# Reading side-chain swaps in a minibinder for a GAF sensor protein

The target, a putative GAF sensor protein from Acidobacteriota: MLAASRIDEVRQAVAELAQAAPTARDLMQQMVKALHERMLKYNWVGFYLLEPGADPPVLVLGAFEGAMTPHTRIPLNQGICGAAASSGRTVVVDDVSKDPRYLACSLETKSEIVVPVFVQGKVVGELDIDSHFSSAFTLEHQELVQYCAMLVGTKLEASGR

The starting binder, 63 residues long: VSETEAYLATPEFPRVLDIYYISQFGGREGVARATPEELRRASERLLRLHLPELLEEWRAARR

Modelled complex:
Amino acid sequence: MLAASRIDEVRQAVAELAQAAPTARDLMQQMVKALHERMLKYNWVGFYLLEPGADPPVLVLGAFEGAMTPHTRIPLNQGICGAAASSGRTVVVDDVSKDPRYLACSLETKSEIVVPVFVQGKVVGELDIDSHFSSAFTLEHQELVQYCAMLVGTKLEASGR
Amino acid sequence: VSETEAYLATPEFPRVLDIYYISQFGGREGVARATPEELRRASERLLRLHLPELLEEWRAARR
Repeated sequence: MLAASRIDEVRQAVAELAQAAPTARDLMQQMVKALHERMLKYNWVGFYLLEPGADPPVLVLGAFEGAMTPHTRIPLNQGICGAAASSGRTVVVDDVSKDPRYLACSLETKSEIVVPVFVQGKVVGELDIDSHFSSAFTLEHQELVQYCAMLVGTKLEASGR
Repeated sequence: VSETEAYLATPEFPRVLDIYYISQFGGREGVARATPEELRRASERLLRLHLPELLEEWRAARR
């Protein structure tokens, strides 16, 4: 296919997954697999979800693809994931070696994006992607990842699951 | 020598392949446990899915 970019192809694929998936959990499982398989530079892809009723708030690892991580529970005051959830904003780090918020991740990670997932204007979780390439998350990639997070938020709102 | 052959001969390709293996097999330990057949299938998948992007980035880096 000469007319479509990889980002356009992936955008279409995740839209189809969202339409077909019976639950948000199923969507997240299929989405992390699709993103990880289709995007060379998305070397770890995972969803963290806020644990309902937790005080203080904590992000709990859900669906993911890539290497196992020790960060299965992340308090909102820690790391790049905590920063994104606390601020409600996308956080892009072009070089994790230069960011003091970076939690101990694999030695392979060089860049990271974290995008909050919203339901009815409230952060309920986030989509976290690590890359072994520096500066992997250019504007087009940021827009794609934000679209993916929006699809999950929409599915959660519709299904509650 | 084709452009593909030229790219595959660069030092960049082994680095990208190593990164791809680590990603596909869930870390360095997973790569160490992979069979030669599993590694071959992964390398073929890398080229089938990502070679056009790799060639374009390589061209851009040389401009």

At the site, binder helix 2 meets target His36, Asn43, Glu108, His132 and Phe133. Helix 3 also reaches Glu108, while helix 4 lies against target Arg6, Leu40 and Lys41.

All structures and outcomes here are computational estimates, and none has been measured. Every swap is in the binder, and each mutant is compared with the parent sequence, meaning the best design so far.

## Leu46Tyr

Q: Where does Leu46Tyr land relative to the parent sequence?

A: Below it, in the prediction. Leu46, in helix 4, only grazes target Leu40. The bulkier tyrosine may not fit, but the mutant has no reliable pose to inspect.

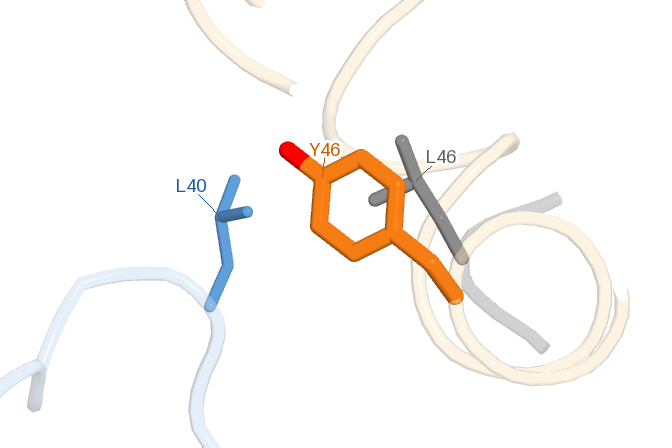
Leu46Tyr near target Leu40, with the old side chain gray, the new one orange and target residues blue. Throughout, dashed lines are the polar contacts of just the one model drawn; the text goes by what most predictions agree on, which may be fewer bonds.

## Leu46Arg and His50Asp

Q: Are these swaps likely to make the binder stickier?

A: No, it is predicted to be less sticky. His50, in helix 4, hydrogen-bonds to target Arg6 and rests on Leu40. Two new charges may suit that leucine poorly, though the pose is uncertain.

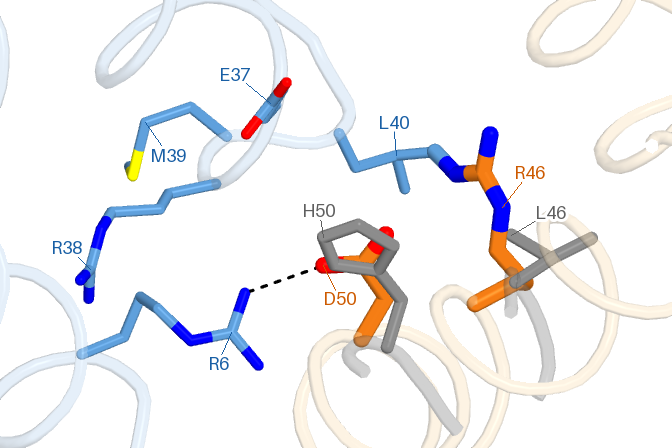
Leu46Arg and His50Asp with target Arg6, Glu37, Arg38, Met39 and Leu40.

## Gln24Asp and His50Leu

Q: Would you expect this pair to help the binder engage?

A: No, the prediction is that it hinders. Gln24, in helix 2, just brushes target His36. Leucine cannot make His50's side-chain hydrogen bond, but with two swaps and no dependable pose, the cause stays open.

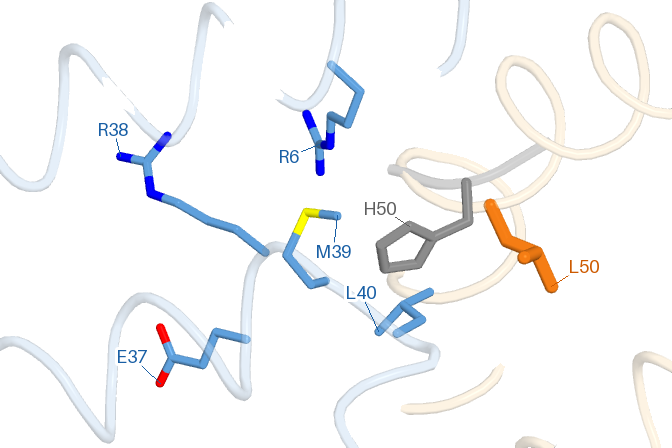
His50Leu with target Arg6, Glu37, Arg38, Met39 and Leu40.

## Glu57Asp

Q: How does Glu57Asp compare with the parent sequence?

A: It is predicted to rank higher. The shorter acid in helix 4 keeps the salt bridge to target Lys41, and binder Glu53 adds another. Binder Tyr20 gains packing on target Leu40, while Ser23 loses its hydrogen bond to target Asn43's backbone. Shortening the acid may let both carboxylates share the lysine. Asp57 carries forward.

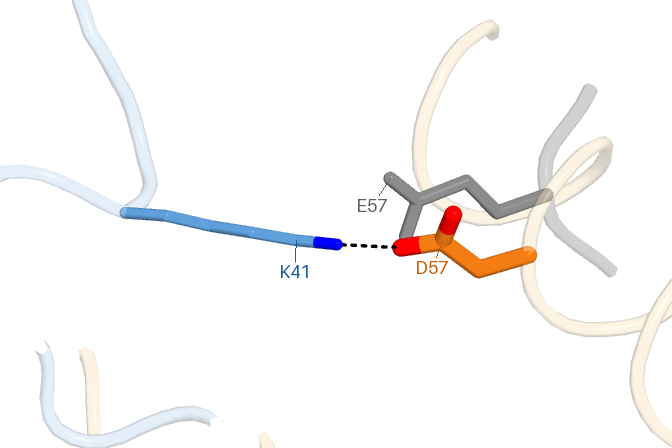
Glu57Asp beside target Lys41.

## Gln24His and Arg48Glu

Q: Is a stickier binder likely from these swaps?

A: Yes, as modelled, and both are kept. The contacts do not explain why. Position 24 loses its light touch on target His36, position 48 in helix 4 has no steady contact either way, and binder Tyr20 leaves target Leu40.

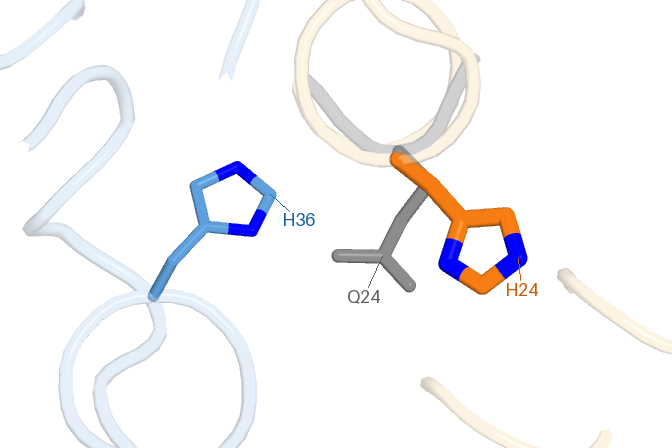
Gln24His near target His36.

## Ile22Leu

Q: Should Ile22Leu help engagement?

A: No, it is expected to hinder. Ile22, in helix 2, sits against target Glu108 and His132, whereas leucine keeps only Glu108. The two are isomers, so the branching pattern probably matters.

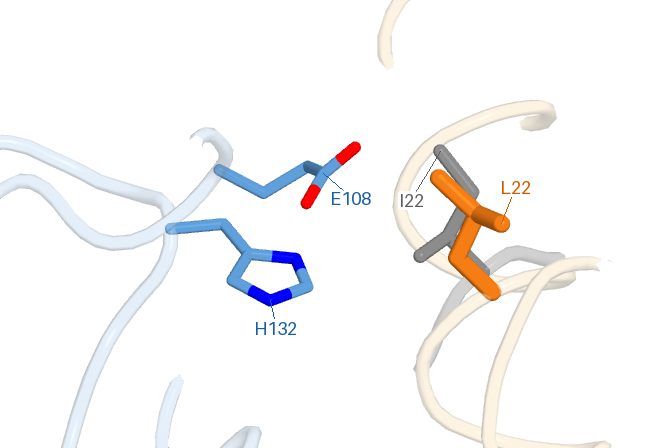
Ile22Leu with target Glu108 and His132.

## Ile22Trp and Glu53Met

Q: Where does this mutant fall against the parent sequence?

A: Far below it in the prediction, with no trustworthy pose. Tryptophan may crowd target Glu108 and His132. Methionine replaces a helix 4 acid that lies on target Leu40, near Lys41. Either swap could be responsible.

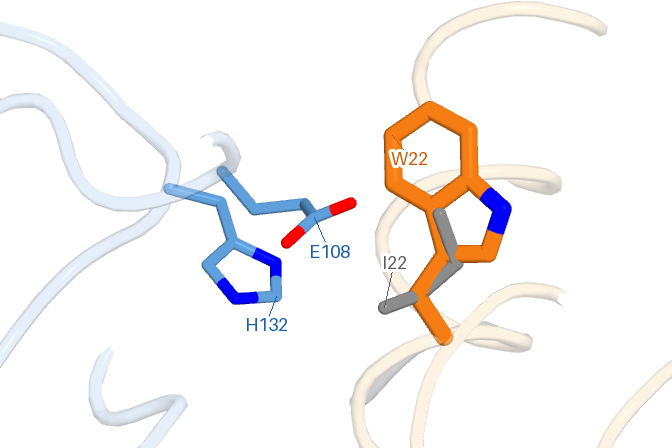
Ile22Trp, laid onto the parent's pose, with target Glu108 and His132.

## Ile19Tyr

Q: Is Ile19Tyr likely to add stickiness?

A: No, predicted stickiness falls. Ile19, in helix 2, nestles against target His132 and Phe133. Tyrosine keeps His132 and gains hydrogen bonds to target Lys110 and, through its backbone, to His132. It loses Phe133, which may outweigh those gains.

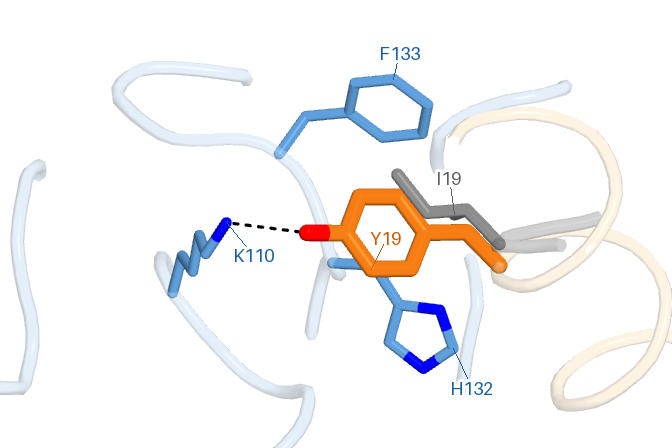
Ile19Tyr with target Lys110, His132 and Phe133.

## Ala6Arg

Q: Would you expect Ala6Arg to help the binder engage?

A: No, modelled engagement seems unaffected. This helix 1 position makes no lasting target contact with either side chain, and the parent sequence stays.

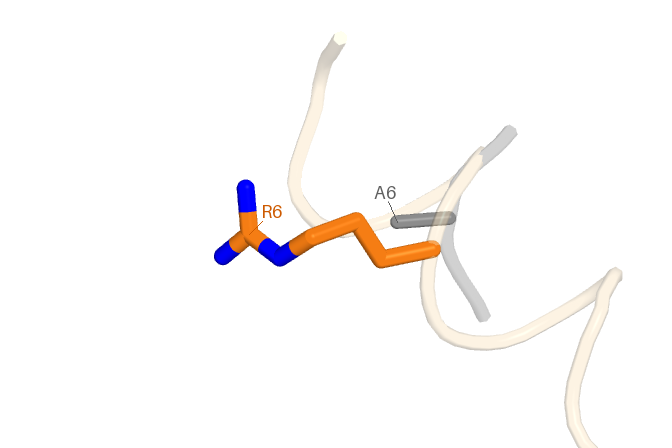
Ala6Arg, with no target residue close enough to draw.

## Gly27Leu and Leu49Asp

Q: Where does this pair land relative to the parent sequence?

A: Far below it, by prediction. Loop position 27 goes from grazing target Ala67 to packing on it, and position 49 in helix 4 keeps its backbone hydrogen bond to target Arg6. But the pose shifts. Binder Ile22 leaves target Glu108 and His132, and Ser23 loses a hydrogen bond to target His36. Binder Val16 reaches target Phe133, while Arg15 nears the similarly charged target Lys110. The new packing seems a poor trade for the lost contacts.

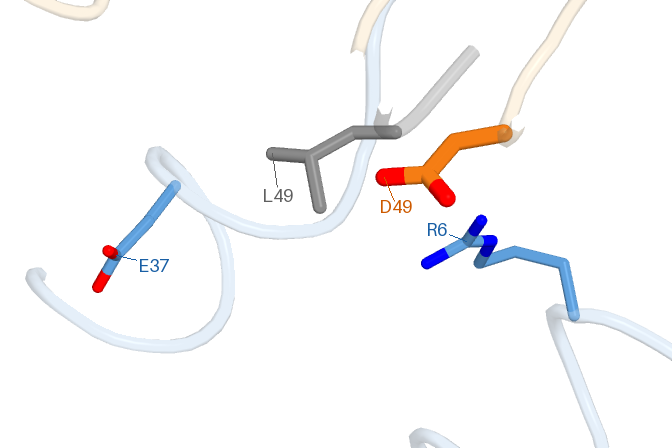
Leu49Asp with target Arg6 and Glu37.

## Ile19Val

Q: Is Ile19Val likely to make the binder stickier?

A: No, predicted stickiness is about unchanged. Valine still covers target His132 and Phe133, so isoleucine's extra carbon appears dispensable. The parent sequence keeps Ile19.

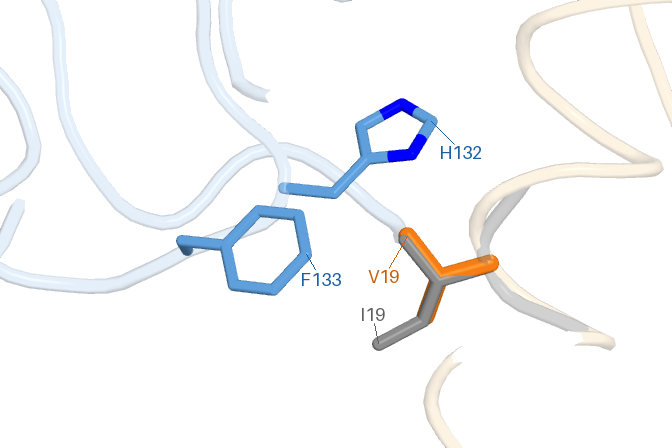
Ile19Val with target His132 and Phe133.

## Leu49Trp and Glu53Ala

Q: Should these swaps help engagement?

A: No, they are expected to hinder it greatly, and the pose is unresolved. Tryptophan adds bulk where the binder's backbone bonds to target Arg6, and alanine removes most of the side chain lying on target Leu40. Their effects cannot be separated.

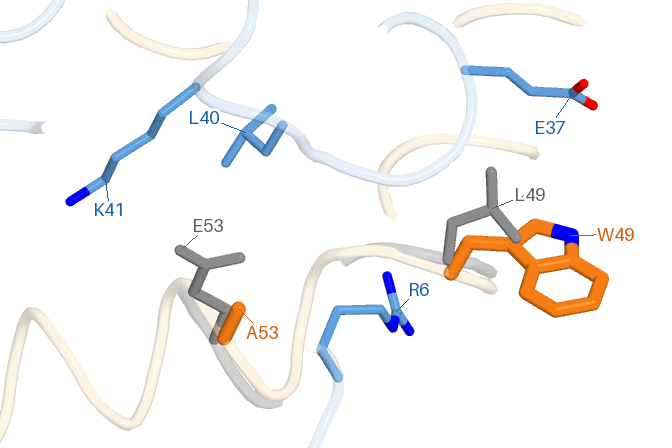
Leu49Trp and Glu53Ala with target Arg6, Glu37, Leu40 and Lys41.

## Ser43Thr and Leu54Val

Q: How does this mutant rank against the parent sequence?

A: Above it, as computed, so both helix 4 swaps carry forward. Binder position 43 has no steady target contact before or after, and Val54 only skims target Leu40, where leucine packed. These contacts leave the gain unexplained.

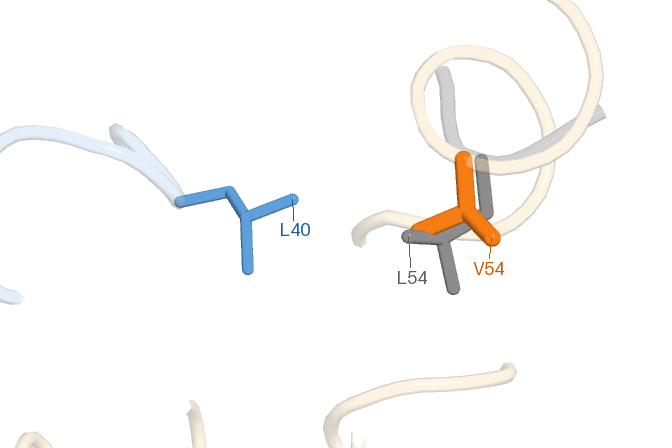
Leu54Val near target Leu40.

## Gly26Pro

Q: Is Gly26Pro likely to give a stickier binder?

A: Yes, the prediction is stickier. Glycine, in the loop after helix 2, hardly reaches target Gly66 and Ala67. Proline packs against both, and binder His24 settles onto target His36. The ring plausibly adds nonpolar contact while stiffening the loop. Pro26 is kept.

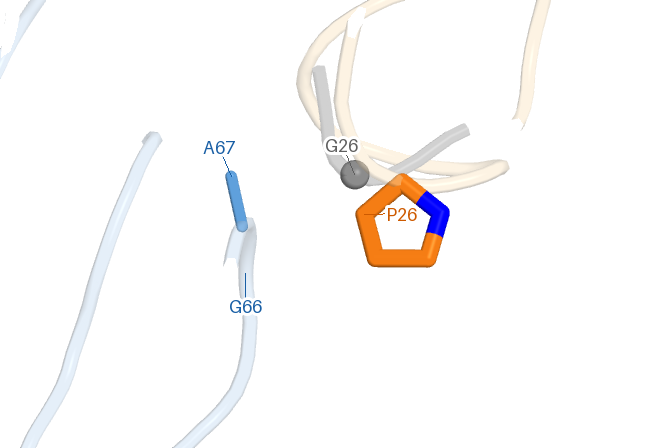
Gly26Pro with target Gly66 and Ala67.

## Arg15Phe and Ile22Val

Q: Would you expect this pair to aid engagement?

A: No, a large loss is predicted. Phe15, in helix 2, removes a positive charge near target Lys110 but finds no stable contact. Val22 touches target Glu108 and His132 only lightly, as Ile22 does in this parent. The contacts do not account for the drop.

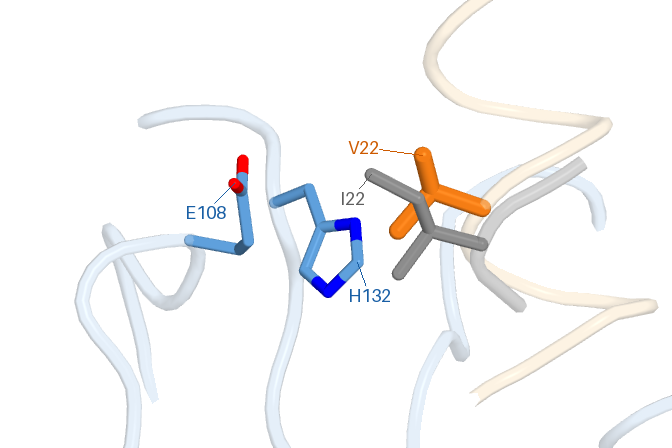
Ile22Val with target Glu108 and His132.

## Ile19Met and Pro26Val

Q: Where do these swaps land relative to the parent sequence?

A: On par in the prediction, and neither is kept. Met19 retains target His132 and Phe133, reaches Glu108 and adds a backbone hydrogen bond to His132. Val26 still covers target Gly66 and Ala67. Binder Tyr20 and Ile22 gain packing on target Leu40 and His132 respectively, while His24 leaves target His36. The changes may offset one another.

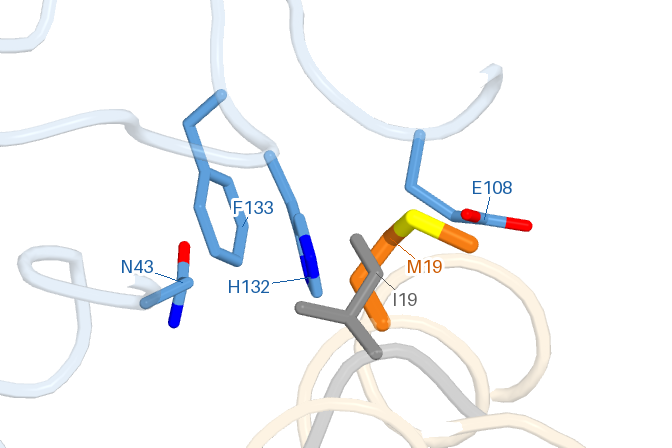
Ile19Met with target Asn43, Glu108, His132 and Phe133.

## Ile19Lys

Q: Is Ile19Lys likely to make the binder stickier?

A: Yes, it is predicted to, and it is kept. Lysine preserves the packing on target His132 and Phe133, and binder Ile22 closes onto His132. Lys19 also hydrogen-bonds to His132 through its own backbone, and to His132's backbone through its side chain. A nonpolar stem with a polar tip may suit this spot, since it adds bonds without giving up Phe133 as tyrosine does.

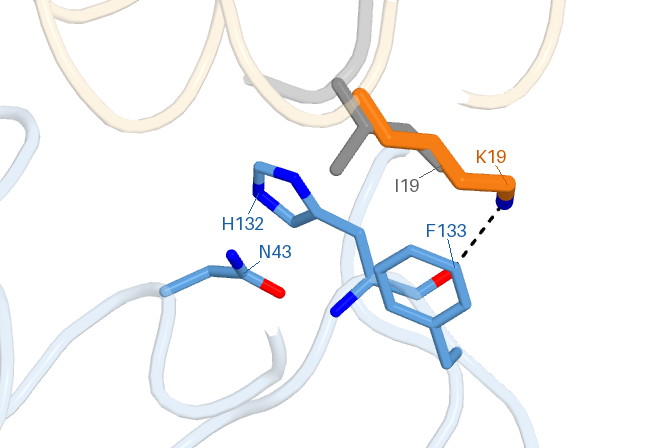
Ile19Lys with target Asn43, His132 and Phe133.

## What this target wants

The best design carries Ile19Lys, Gln24His, Gly26Pro, Ser43Thr, Arg48Glu, Leu54Val and Glu57Asp. It is predicted to bind far better than the start, with a confidently modelled interface.

Its sequence: VSETEAYLATPEFPRVLDKYYISHFPGREGVARATPEELRRATERLLELHLPEVLEDWRAARR

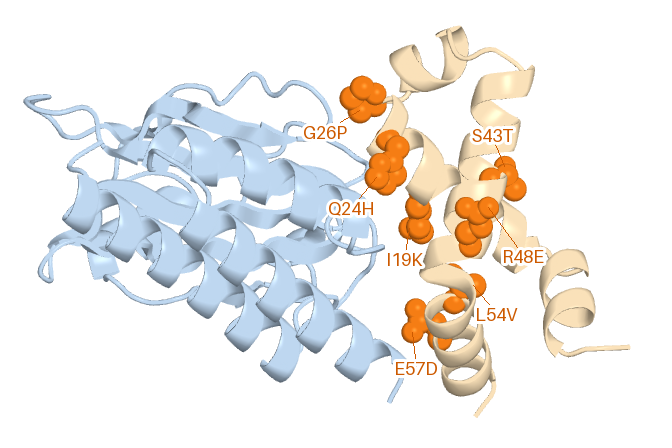
The final complex, with the target pale blue, the binder pale orange and changed side chains as orange spheres.

In and around helix 2, the predictions favor lysine at binder position 19 against target His132 and Phe133, isoleucine at 22 against target Glu108 and His132, and proline at 26 over target Gly66 and Ala67. The favored design also keeps Ser23 hydrogen-bonded to target His36 and Asn43, Val16 on target Phe133, His24 on target His36 and Arg28 paired with target Glu108.

Along helix 4, they favor acids facing target Lys41, with aspartate at 57 alongside Glu53. Binder Leu49's backbone and His50 hold target Arg6, and His50 also packs on target Met39 and Leu40.

The predictions argue against tyrosine at binder position 19 or 46 and leucine at 22. Every mutant that replaces Leu49, His50 or Glu53 also fares worse, although each carries a second swap that could be the cause.